Mutations of an antibody Fv directed at a Paenibacillus MobA-like NTP transferase domain-containing protein

Target, from the MobA-like NTP transferase domain-containing protein of Paenibacillus: MMTGLILAGGPSKRMNGKRKALLPFGGEILLQRQIRELRKSCAEIIVAAEDPKPYLRLVDTDVRIITDYYHGKGPLGGMHAGLSLARHDSVWVVGCGMPFISARAAVLLDQLRTCGAEAAIPLIEGREYPLHGVYGKSCARQALALMERGERHVSALMPALRWIKADETFLLEAGIDPLFTMNIVTDEQYEHALQFAEKLAMM

Starting Fv, numbered sequentially along each chain: VH: QVQLVQSGGGVVQPGRSLKLSCLASGYDVEDYENNWVKQRPGRGLEWIGRIYAKDGEAHYNQDFKDRFTISRDKSKNTLYLQMNSLRPEDTAVYYCARSGFFSLDDWGQGTLVTVSS VL: DIQMTQSPSTLSASVGDRVTITCKASENIFLRLSWYQQKPGKAPKLLIYGAFLLKTGVPSRFSGSGSGTDFTLTISSLQPDDFATYYCGQSRRTPYTFGQGTKVEVK

Computed backbone of the complex, before any changes:
């Protein structure tokens, strides 16, 4: 059983101030889509947000919405807060712009992590995806230390953690397409992801 | 509108170096992966490599990794292909192309490089 | 490396014909298949991405189908502007690879 942690983020500069978590996606918003997938493998769901108000009426009451007051802004702050407050030792962390997150991938990542690592992270064609990783709660200490040094990005955790990779070969052998690593950054990427998801639903 | 405008080609002697440029407009290069593709006269397409401009990390087709370097200048929204120790078989049109959804969705006009003794 | 094999290499057709080009991947690439059109002296132009999604501005006479290893590009009624070389490409795994091309020429 895992805790699911969504880093909701704030307004996106590249999307003219839109909050990615609120983007419409197939008759729901992206946040609701992500929660539905998290429920497949998580007993607890946490949304880390700088401003919780936009989300309060859009999620079920069992979803915990938290904020980080200690070190201000950035995904690393939400990461620290979420890891600290998680009720389960294994925490599946996702970014708010990821429409195709995979509970199947998360279960495999957790299996890798519990073999003796602090985190399990996808490594696809040489690129790390810390925002679809599974972390032990103890990683909160490293997140705090990095925040105290002025770091803001989750990628700064990678040199600080003992983590194990889930590479493309591992995922392929499990029948998992790395589509789950897709992250929306621009309006054009959003439109293409939406069109793809709509076509898949028709198949 | 997305555009990729290429420059820097020409005729060079074997053993020399050449740096190709690809100026992007209509998008920020750091938001996408960007690619270089080779096409020899009358031949098909051969992928050289790609770069994620945000962190500058590049990945190469192993056939090119020892002589070719992909780089960028984020402030100029520009991609580069540095080609060293050029050989006659490097004579080709070189394209830059943006990664889209499961595709190379926008291409530059191509730059001809001719390596001739 | 993933090998992409196109068939046929050359196709002679008349305006109005239905044209079908196939592309076979040496391993499962899911839906990470794209189709490109290239005219002499010009850059390739994306037609189809995600195996079946039409790029904006591409005429609806173009369509794509398939998944896994076997893919098809169809031109329902060939127009004069469609005489060109067509390539499939995969983006499942680096190095990205392309089919050898299919030249569609006037009969």
């Amino acid at each position: 059983m895992m805790t699911g942690l969504i880093l909701a983020g704030g307004p996106s500069k590249r999307m003219n101030g839109k909050r990615k978590a609120l983007l419409p996606f197939g008759g729901e918003i992206l946040l609701q889509r992500q929660i539905r997938e998290l429920r497949k493998s998580c007993a607890e769901i946490i949304v880390a947000a700088e401003d919780p108000k936009p989300y309060l009426r859009l999620v079920d009451t069992d979803v915990r919405i938290i904020t980080d007051y200690y070190h201000g802004k950035g995904p690393l702050g939400g990461m620290h807060a979420g890891l600290s407050l998680a009720r389960h030792d294994s925490v599946w962390v996702v970014g708010c712009g990821m429409p195709f997150i995979s509970a199947r991938a998360a279960v495999l990542l957790d299996q890798l992590r519990t073999c003796g690592a602090e985190a399990a992270i996808p490594l696809i064609e040489g690129r790390e995806y810390p925002l679809h990783g599974v972390y032990g709660k103890s990683c909160a200490r490293q997140a705090l230390a990095l925040m105290e040094r002025g770091e803001r990005h989750v990628s700064a955790l990678m040199p600080a953690l003992r983590w194990i990779k889930a590479d493309e070969t591992f995922l392929l052998e499990a029948g998992i397409d790395p589509l789950f690593t897709m992250n929306i950054v621009t309006d054009e990427q959003y439109e293409h992801a939406l069109q793809f998801a709509e076509k898949l639903a028709m198949m | 509108q997305v555009q990729l405008v290429q420059s820097g080609g020409g005729v060079v002697q074997p053993g020399r170096s050449l740096k190709l440029s690809c100026l992007a407009s209509g998008y920020d290069v750091e938001d996408y992966e960007n690619n270089w593709v080779k096409q020899r006269p009358g031949r098909g397409l051969e992928w050289i490599g790609r770069i994620y401009a945000k962190d500058g990390e590049a990945h190469y087709n192993q056939d090119f990794k020892d002589r070719f370097t992909i780089s960028r200048d984020k402030s100029k929204n520009t991609l580069y292909l540095q080609m060293n120790s050029l050989r006659p078989e490097d004579t080709a049109v070189y394209y830059c192309a943006r990664s889209g959804f499961f595709s190379l969705d926008d291409w530059g006009q191509g730059t001809l490089v001719t390596v001739s003794s | 490396d993933i090998q992409m094999t196109q068939s046929p290499s050359t196709l002679s057709a008349s305006v109005g014909d239905r044209v079908t080009i196939t592309c076979k991947a040496s391993e499962n690439i899911f839906l990470r298949l794209s189709w490109y059109q290239q005219k002499p002296g010009k850059a390739p132009k994306l037609l189809i991405y995600g195996a079946f999604l039409l790029k904006t501005g591409v005429p609806s006479r173009f369509s794509g189908s398939g998944s896994g290893t076997d893919f098809t590009l169809t031109i329902s009624s060939l127009q004069p502007d469609d005489f060109a070389t067509y390539y499939c490409g995969q983006s499942r795994r680096t190095p990205y690879t392309f089919g050898q091309g299919t030249k569609v020429e006037v009969k």

All structures and binding effects described here were computed, and none was measured.

1. The candidate carrying light-chain Y49R was predicted to outperform the baseline, at this point the starting design. Framework residue Tyr49 had hydrogen-bonded to target Gln195, whereas arginine lay against His192 on the same helix. Light-chain Leu53 picked up Gln195, and heavy-chain Phe101 shifted from target Phe196 toward Gln189. The benefit may have come from this wider resettling as much as from the arginine itself. The mutation was carried forward.

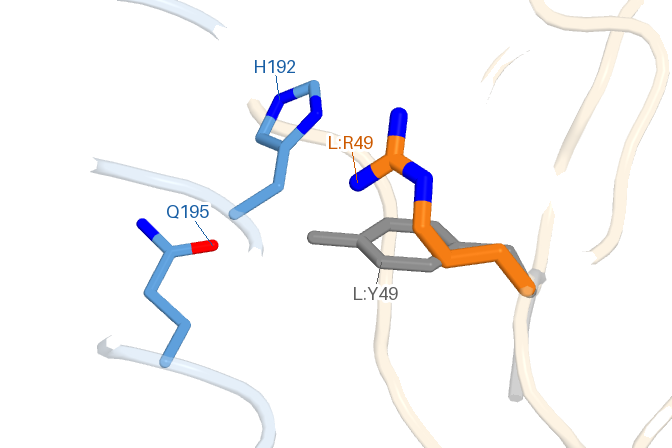
Light-chain Y49R with target His192 and Gln195, showing the old side chain in gray, the new one in orange and target residues in blue. In every panel, a dashed line is a polar contact in that particular model; only those that persist from model to model count as bonds in the text.

2. With light-chain F52D, predicted binding held steady. In CDR-L2, Phe52 had rested on target Phe196, Lys199, Leu200 and Met203. Aspartate kept only Lys199 but formed a salt bridge with it, which plausibly offset the lost nonpolar contact. The baseline was retained.

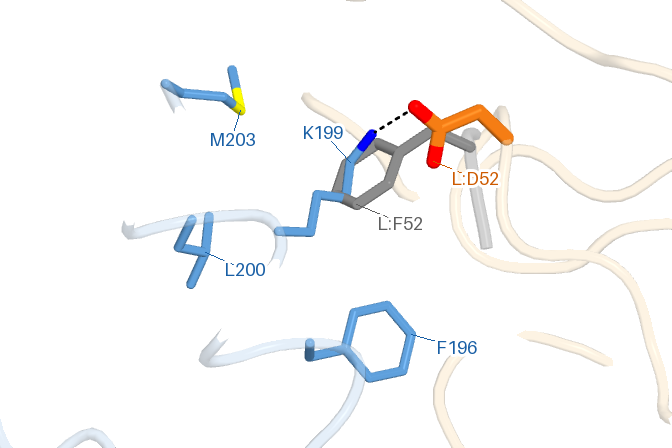
Light-chain F52D with target Phe196, Lys199, Leu200 and Met203.

3. By the model's reckoning, the heavy-chain F101Y candidate bound about as well as the baseline. Phe101 in CDR-H3 had touched target Met182 and Gln189. Tyrosine kept both, reached His192, Ala193 and Phe196, and hydrogen-bonded to the backbone of Asn183. The cost of removing water from the hydroxyl may have cancelled the value of these additions, and phenylalanine stayed.

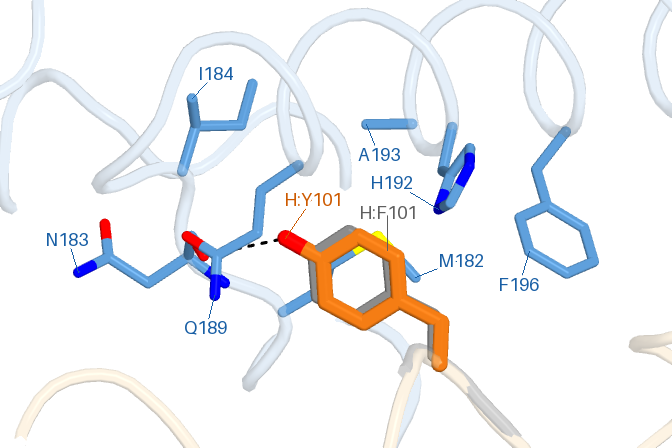
Heavy-chain F101Y with target Met182, Asn183, Gln189, His192, Ala193 and Phe196.

4. There was reason to expect that light-chain F30R weakened binding. The CDR-L1 phenylalanine had covered target Leu172, Ile176 and Asp177. Arginine stayed near Leu172 and made a salt bridge with Asp177, but lost Ile176. A charge pair was apparently poor compensation for a ring on this partly hydrophobic patch, and the mutation was dropped.

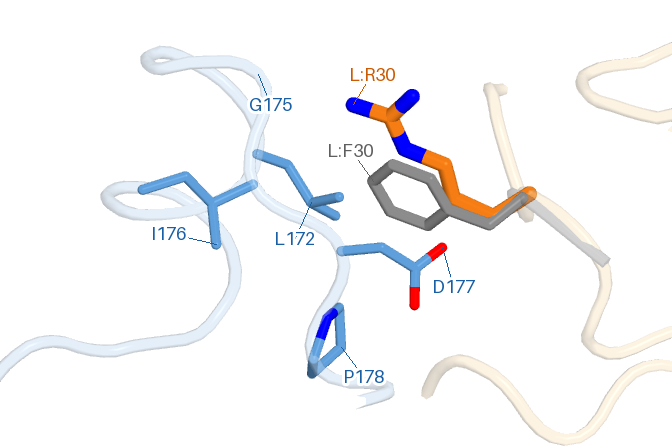
Light-chain F30R with target Leu172 and the stretch from Gly175 to Pro178.

5. The Fv bearing light-chain R92F was predicted to surpass the baseline. Arg92 in CDR-L3 had only grazed target Glu125, Glu168 and Leu172, and its salt bridge with Glu168 had come and gone between models. Phenylalanine settled against Glu168 and Pro178. Aromatic rings pack well on proline, so steady nonpolar contact probably served better than an intermittent ion pair. This candidate became the baseline.

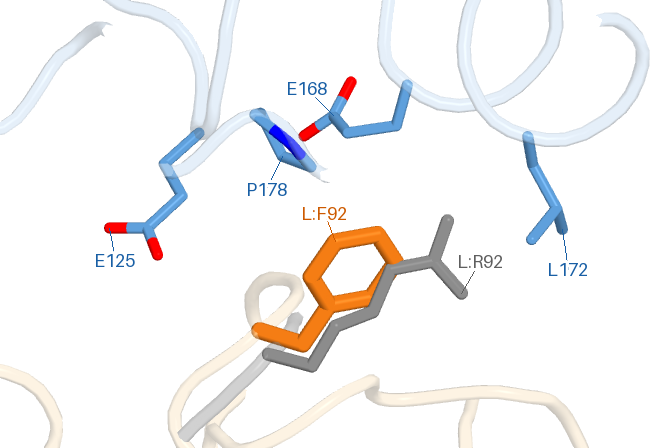
Light-chain R92F with target Glu125, Glu168, Leu172 and Pro178.

6. For light-chain Y96R, the computed result was improved binding. The hydrogen bond from this CDR-L3 tyrosine to target Glu125 became a salt bridge, a natural match for an acidic side chain already within reach. Other light-chain contacts may have contributed: Phe30 gained target Gly175, Arg32 hydrogen-bonded to the backbone of Pro178, and Arg93 met Glu168. The mutation joined Y49R and R92F in the baseline.

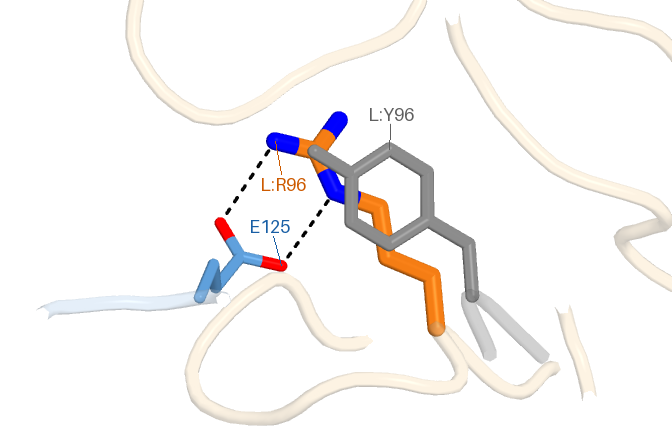
Light-chain Y96R with target Glu125.

7. Light-chain F30R, applied to this updated baseline, gave a candidate that the model judged a far weaker binder. Phe30 by now spanned target Leu172 and the loop from Gly175 to Pro178. Arginine touched only Asp177, this time without a salt bridge. The penalty probably exceeded the earlier one because more packing was lost and no charge pair replaced it. Phe30 was kept.

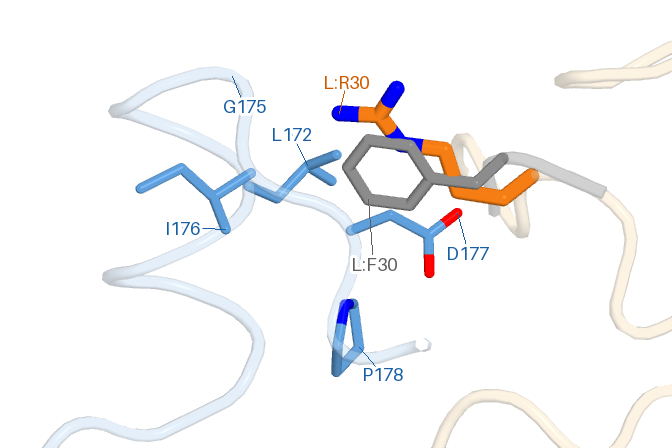
Light-chain F30R with target Leu172, Gly175, Ile176, Asp177 and Pro178.

8. Light-chain S91R was expected to make binding neither stronger nor weaker. The CDR-L3 serine had scarcely reached target Glu125, whereas arginine lay against it and formed a salt bridge. That glutamate was already paired with light-chain Arg96, so a further partner may have added little. Light-chain Arg32 also lost its hydrogen bond to target Pro178. The mutation was not adopted.

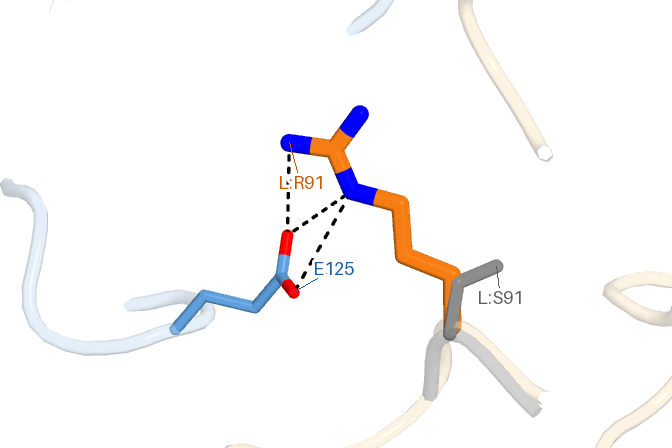
Light-chain S91R with target Glu125.

9. The candidate with light-chain F52I matched the baseline in predicted binding. Phenylalanine had contacted target Lys199 and Met203, and isoleucine retained only Lys199. Together with the aspartate result, this suggested that neither an aromatic ring nor contact with Met203 was essential here. The baseline stood.

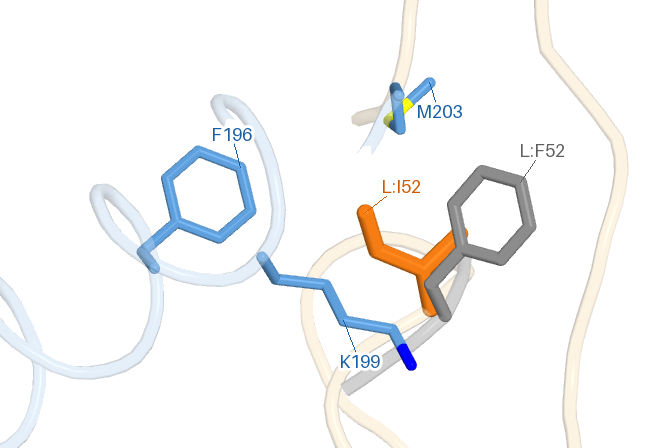
Light-chain F52I with target Phe196, Lys199 and Met203.

10. After heavy-chain E57A, modelled binding remained about the same. Glu57 in CDR-H2 had merely brushed target Gly126, and alanine made no lasting contact. The glutamate seemed to contribute little, but removing it offered no advantage, so it remained.

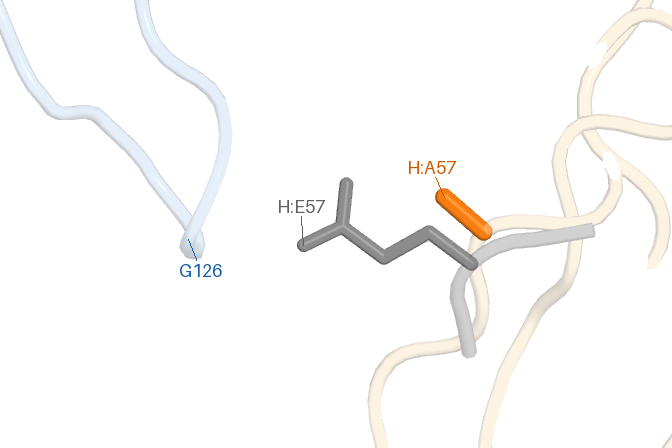
Heavy-chain E57A with target Gly126.

11. The model rated the heavy-chain Y52I candidate about as good a binder as the baseline. Both side chains at this CDR-H2 position leaned on target Arg127, suggesting that nonpolar bulk sufficed. Elsewhere, light-chain Arg93 gained a salt bridge with target Glu168 while heavy-chain Glu30 lost one with Arg14. The mutation was set aside.

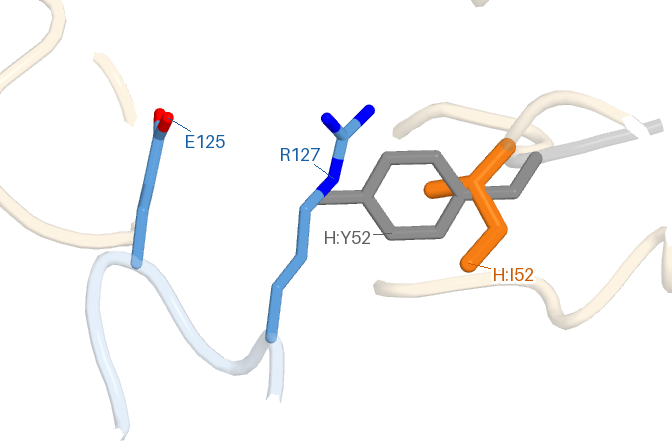
Heavy-chain Y52I with target Glu125 and Arg127.

12. Light-chain A51Y was not expected to alter binding appreciably. The CDR-L2 alanine had no stable target contact, whereas tyrosine reached Met203. That residue ends the target sequence and may be too exposed or mobile to reward extra packing, in keeping with the results at light-chain position 52. Alanine was retained.

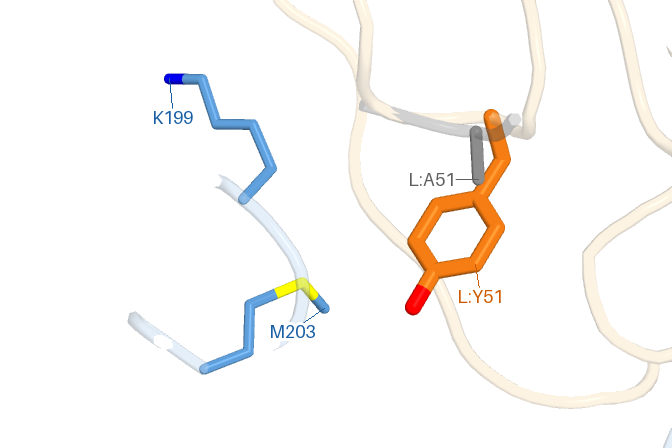
Light-chain A51Y with target Lys199 and Met203.

13. The Fv carrying heavy-chain F101K was predicted to fall far short of the baseline. The CDR-H3 ring had sat among target Met182, Gln189, His192 and Phe196. Lysine kept Met182 and hydrogen-bonded to Thr181 but gave up the helix, and light-chain Arg49 also lost target Phe196. Since tyrosine had been tolerated, the likely causes were the missing ring and a charge with no acidic partner. The mutation was discarded.

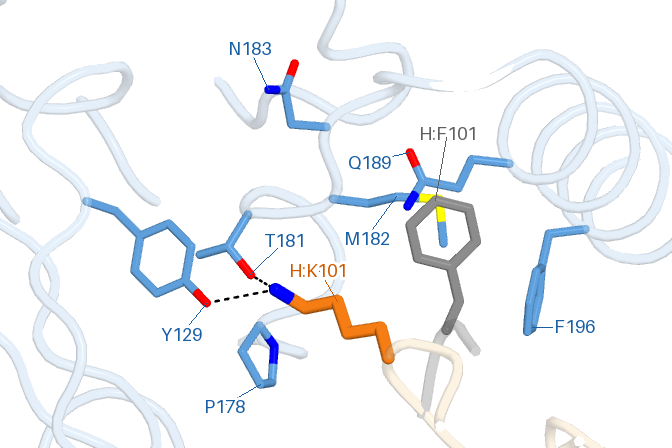
Heavy-chain F101K with target Thr181, Met182, Gln189, Phe196 and nearby residues.

14. With light-chain N28D, the forecast was for essentially unchanged binding. Asparagine and aspartate at this CDR-L1 position both touched target Leu172. They are similar in shape, and the added charge found no partner. The baseline was unaltered.

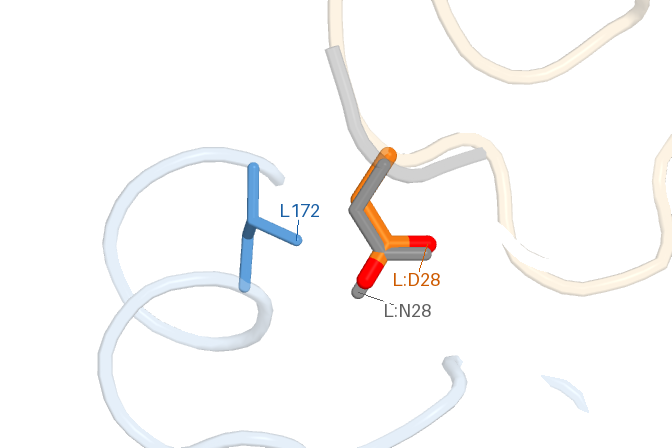
Light-chain N28D with target Leu172.

15. According to the model, the heavy-chain D31S candidate bound comparably to the baseline. Asp31 in CDR-H1 had contacted target Arg14 and Thr186, forming a salt bridge with the arginine. Serine made only a hydrogen bond to Arg14, and heavy-chain Glu30 lost its own salt bridge there. These charge pairs were perhaps exposed to water and therefore worth little. The mutation was not taken up.

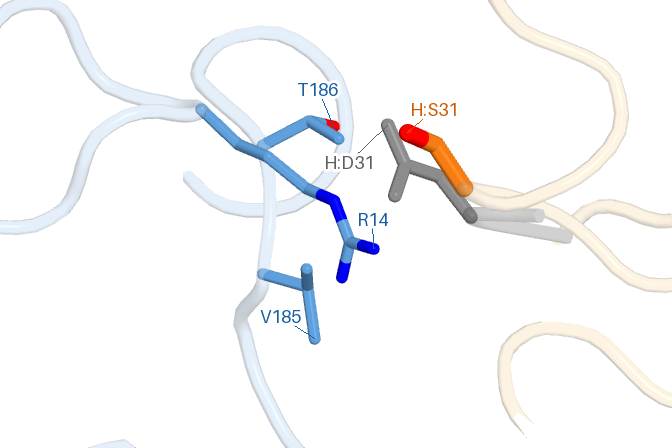
Heavy-chain D31S with target Arg14, Val185 and Thr186.

16. Light-chain N28K was expected to leave binding much as it was. Lysine touched target Leu172, as asparagine had. With opposite charges both tolerated, this CDR-L1 contact appeared largely indifferent to charge. Asparagine stayed in place.

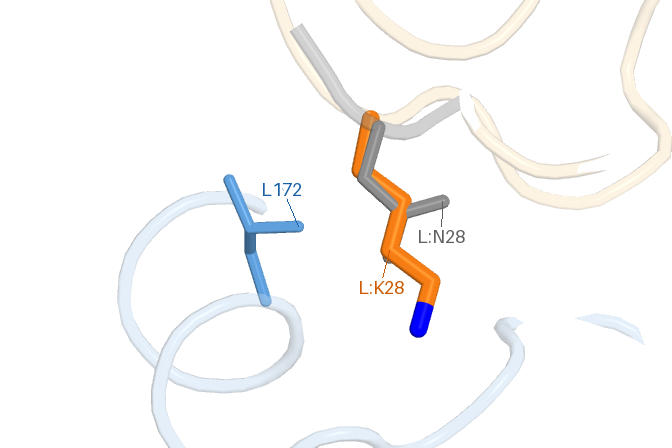
Light-chain N28K with target Leu172.

17. The candidate bearing light-chain R32Y was predicted to underperform the baseline. Arg32 in CDR-L1 had rested on target Pro178 and hydrogen-bonded to its backbone. Tyrosine contacted Asp177 and Pro178, with hydrogen bonds to Asp177 and the backbone of Leu179, so its own contacts did not explain the decline. Possible causes were the removal of a positive charge near Asp177 and two losses elsewhere in the light chain: Phe30 left target Gly175, and Arg49 left Phe196. Arginine was kept.

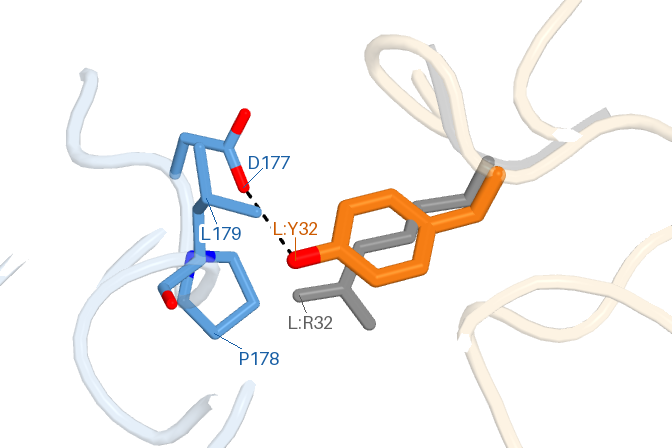
Light-chain R32Y with target Asp177, Pro178 and Leu179.

The best design overall carried light-chain Y49R+R92F+Y96R. It was predicted to bind far better than the starting Fv, and its interface was modelled with confidence.

Final sequence: VH: QVQLVQSGGGVVQPGRSLKLSCLASGYDVEDYENNWVKQRPGRGLEWIGRIYAKDGEAHYNQDFKDRFTISRDKSKNTLYLQMNSLRPEDTAVYYCARSGFFSLDDWGQGTLVTVSS VL: DIQMTQSPSTLSASVGDRVTITCKASENIFLRLSWYQQKPGKAPKLLIRGAFLLKTGVPSRFSGSGSGTDFTLTISSLQPDDFATYYCGQSFRTPRTFGQGTKVEVK

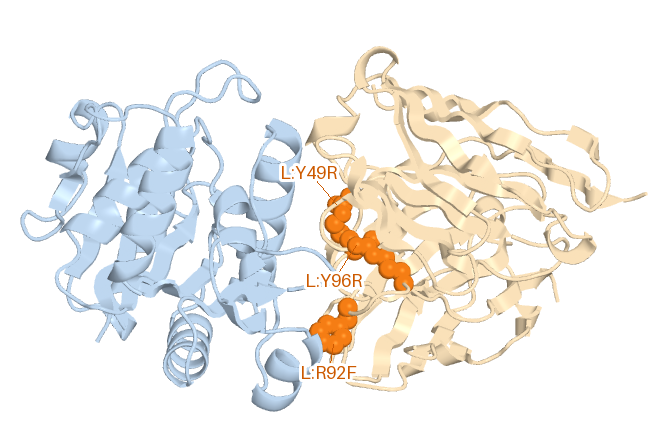
The final complex, with the target in pale blue, the Fv in pale orange and side chains that differ from the start as orange spheres.

The predictions favored aromatic side chains on two target surfaces. Light-chain Phe30 and Phe92 covered the region around target Leu172 and Pro178, while heavy-chain position 101, as phenylalanine or tyrosine, met Met182 and the helix from Gln189 to Phe196. They also favored light-chain arginines at position 96 opposite target Glu125, at 49 against His192 and Phe196, and at 32 beside Pro178. Further heavy-chain contacts persisted but were never varied, so their value remained untested: Phe102 on target Leu179, Met182 and Phe196, Tyr32 on Thr186, Glu188 and Gln189, and salt bridges from Glu33 to target Arg127, Arg50 to Glu125 and Arg98 to Glu188.

Light-chain positions 28, 51, 52 and 91 and heavy-chain positions 31, 52 and 57 tolerated the mutations tried, with no predicted gain from extra contact with target Met203 or another arginine at Glu125. The changes to avoid, on these predictions, were tyrosine in place of light-chain Arg32 and, above all, a long basic side chain in place of the ring at light-chain position 30 or heavy-chain position 101.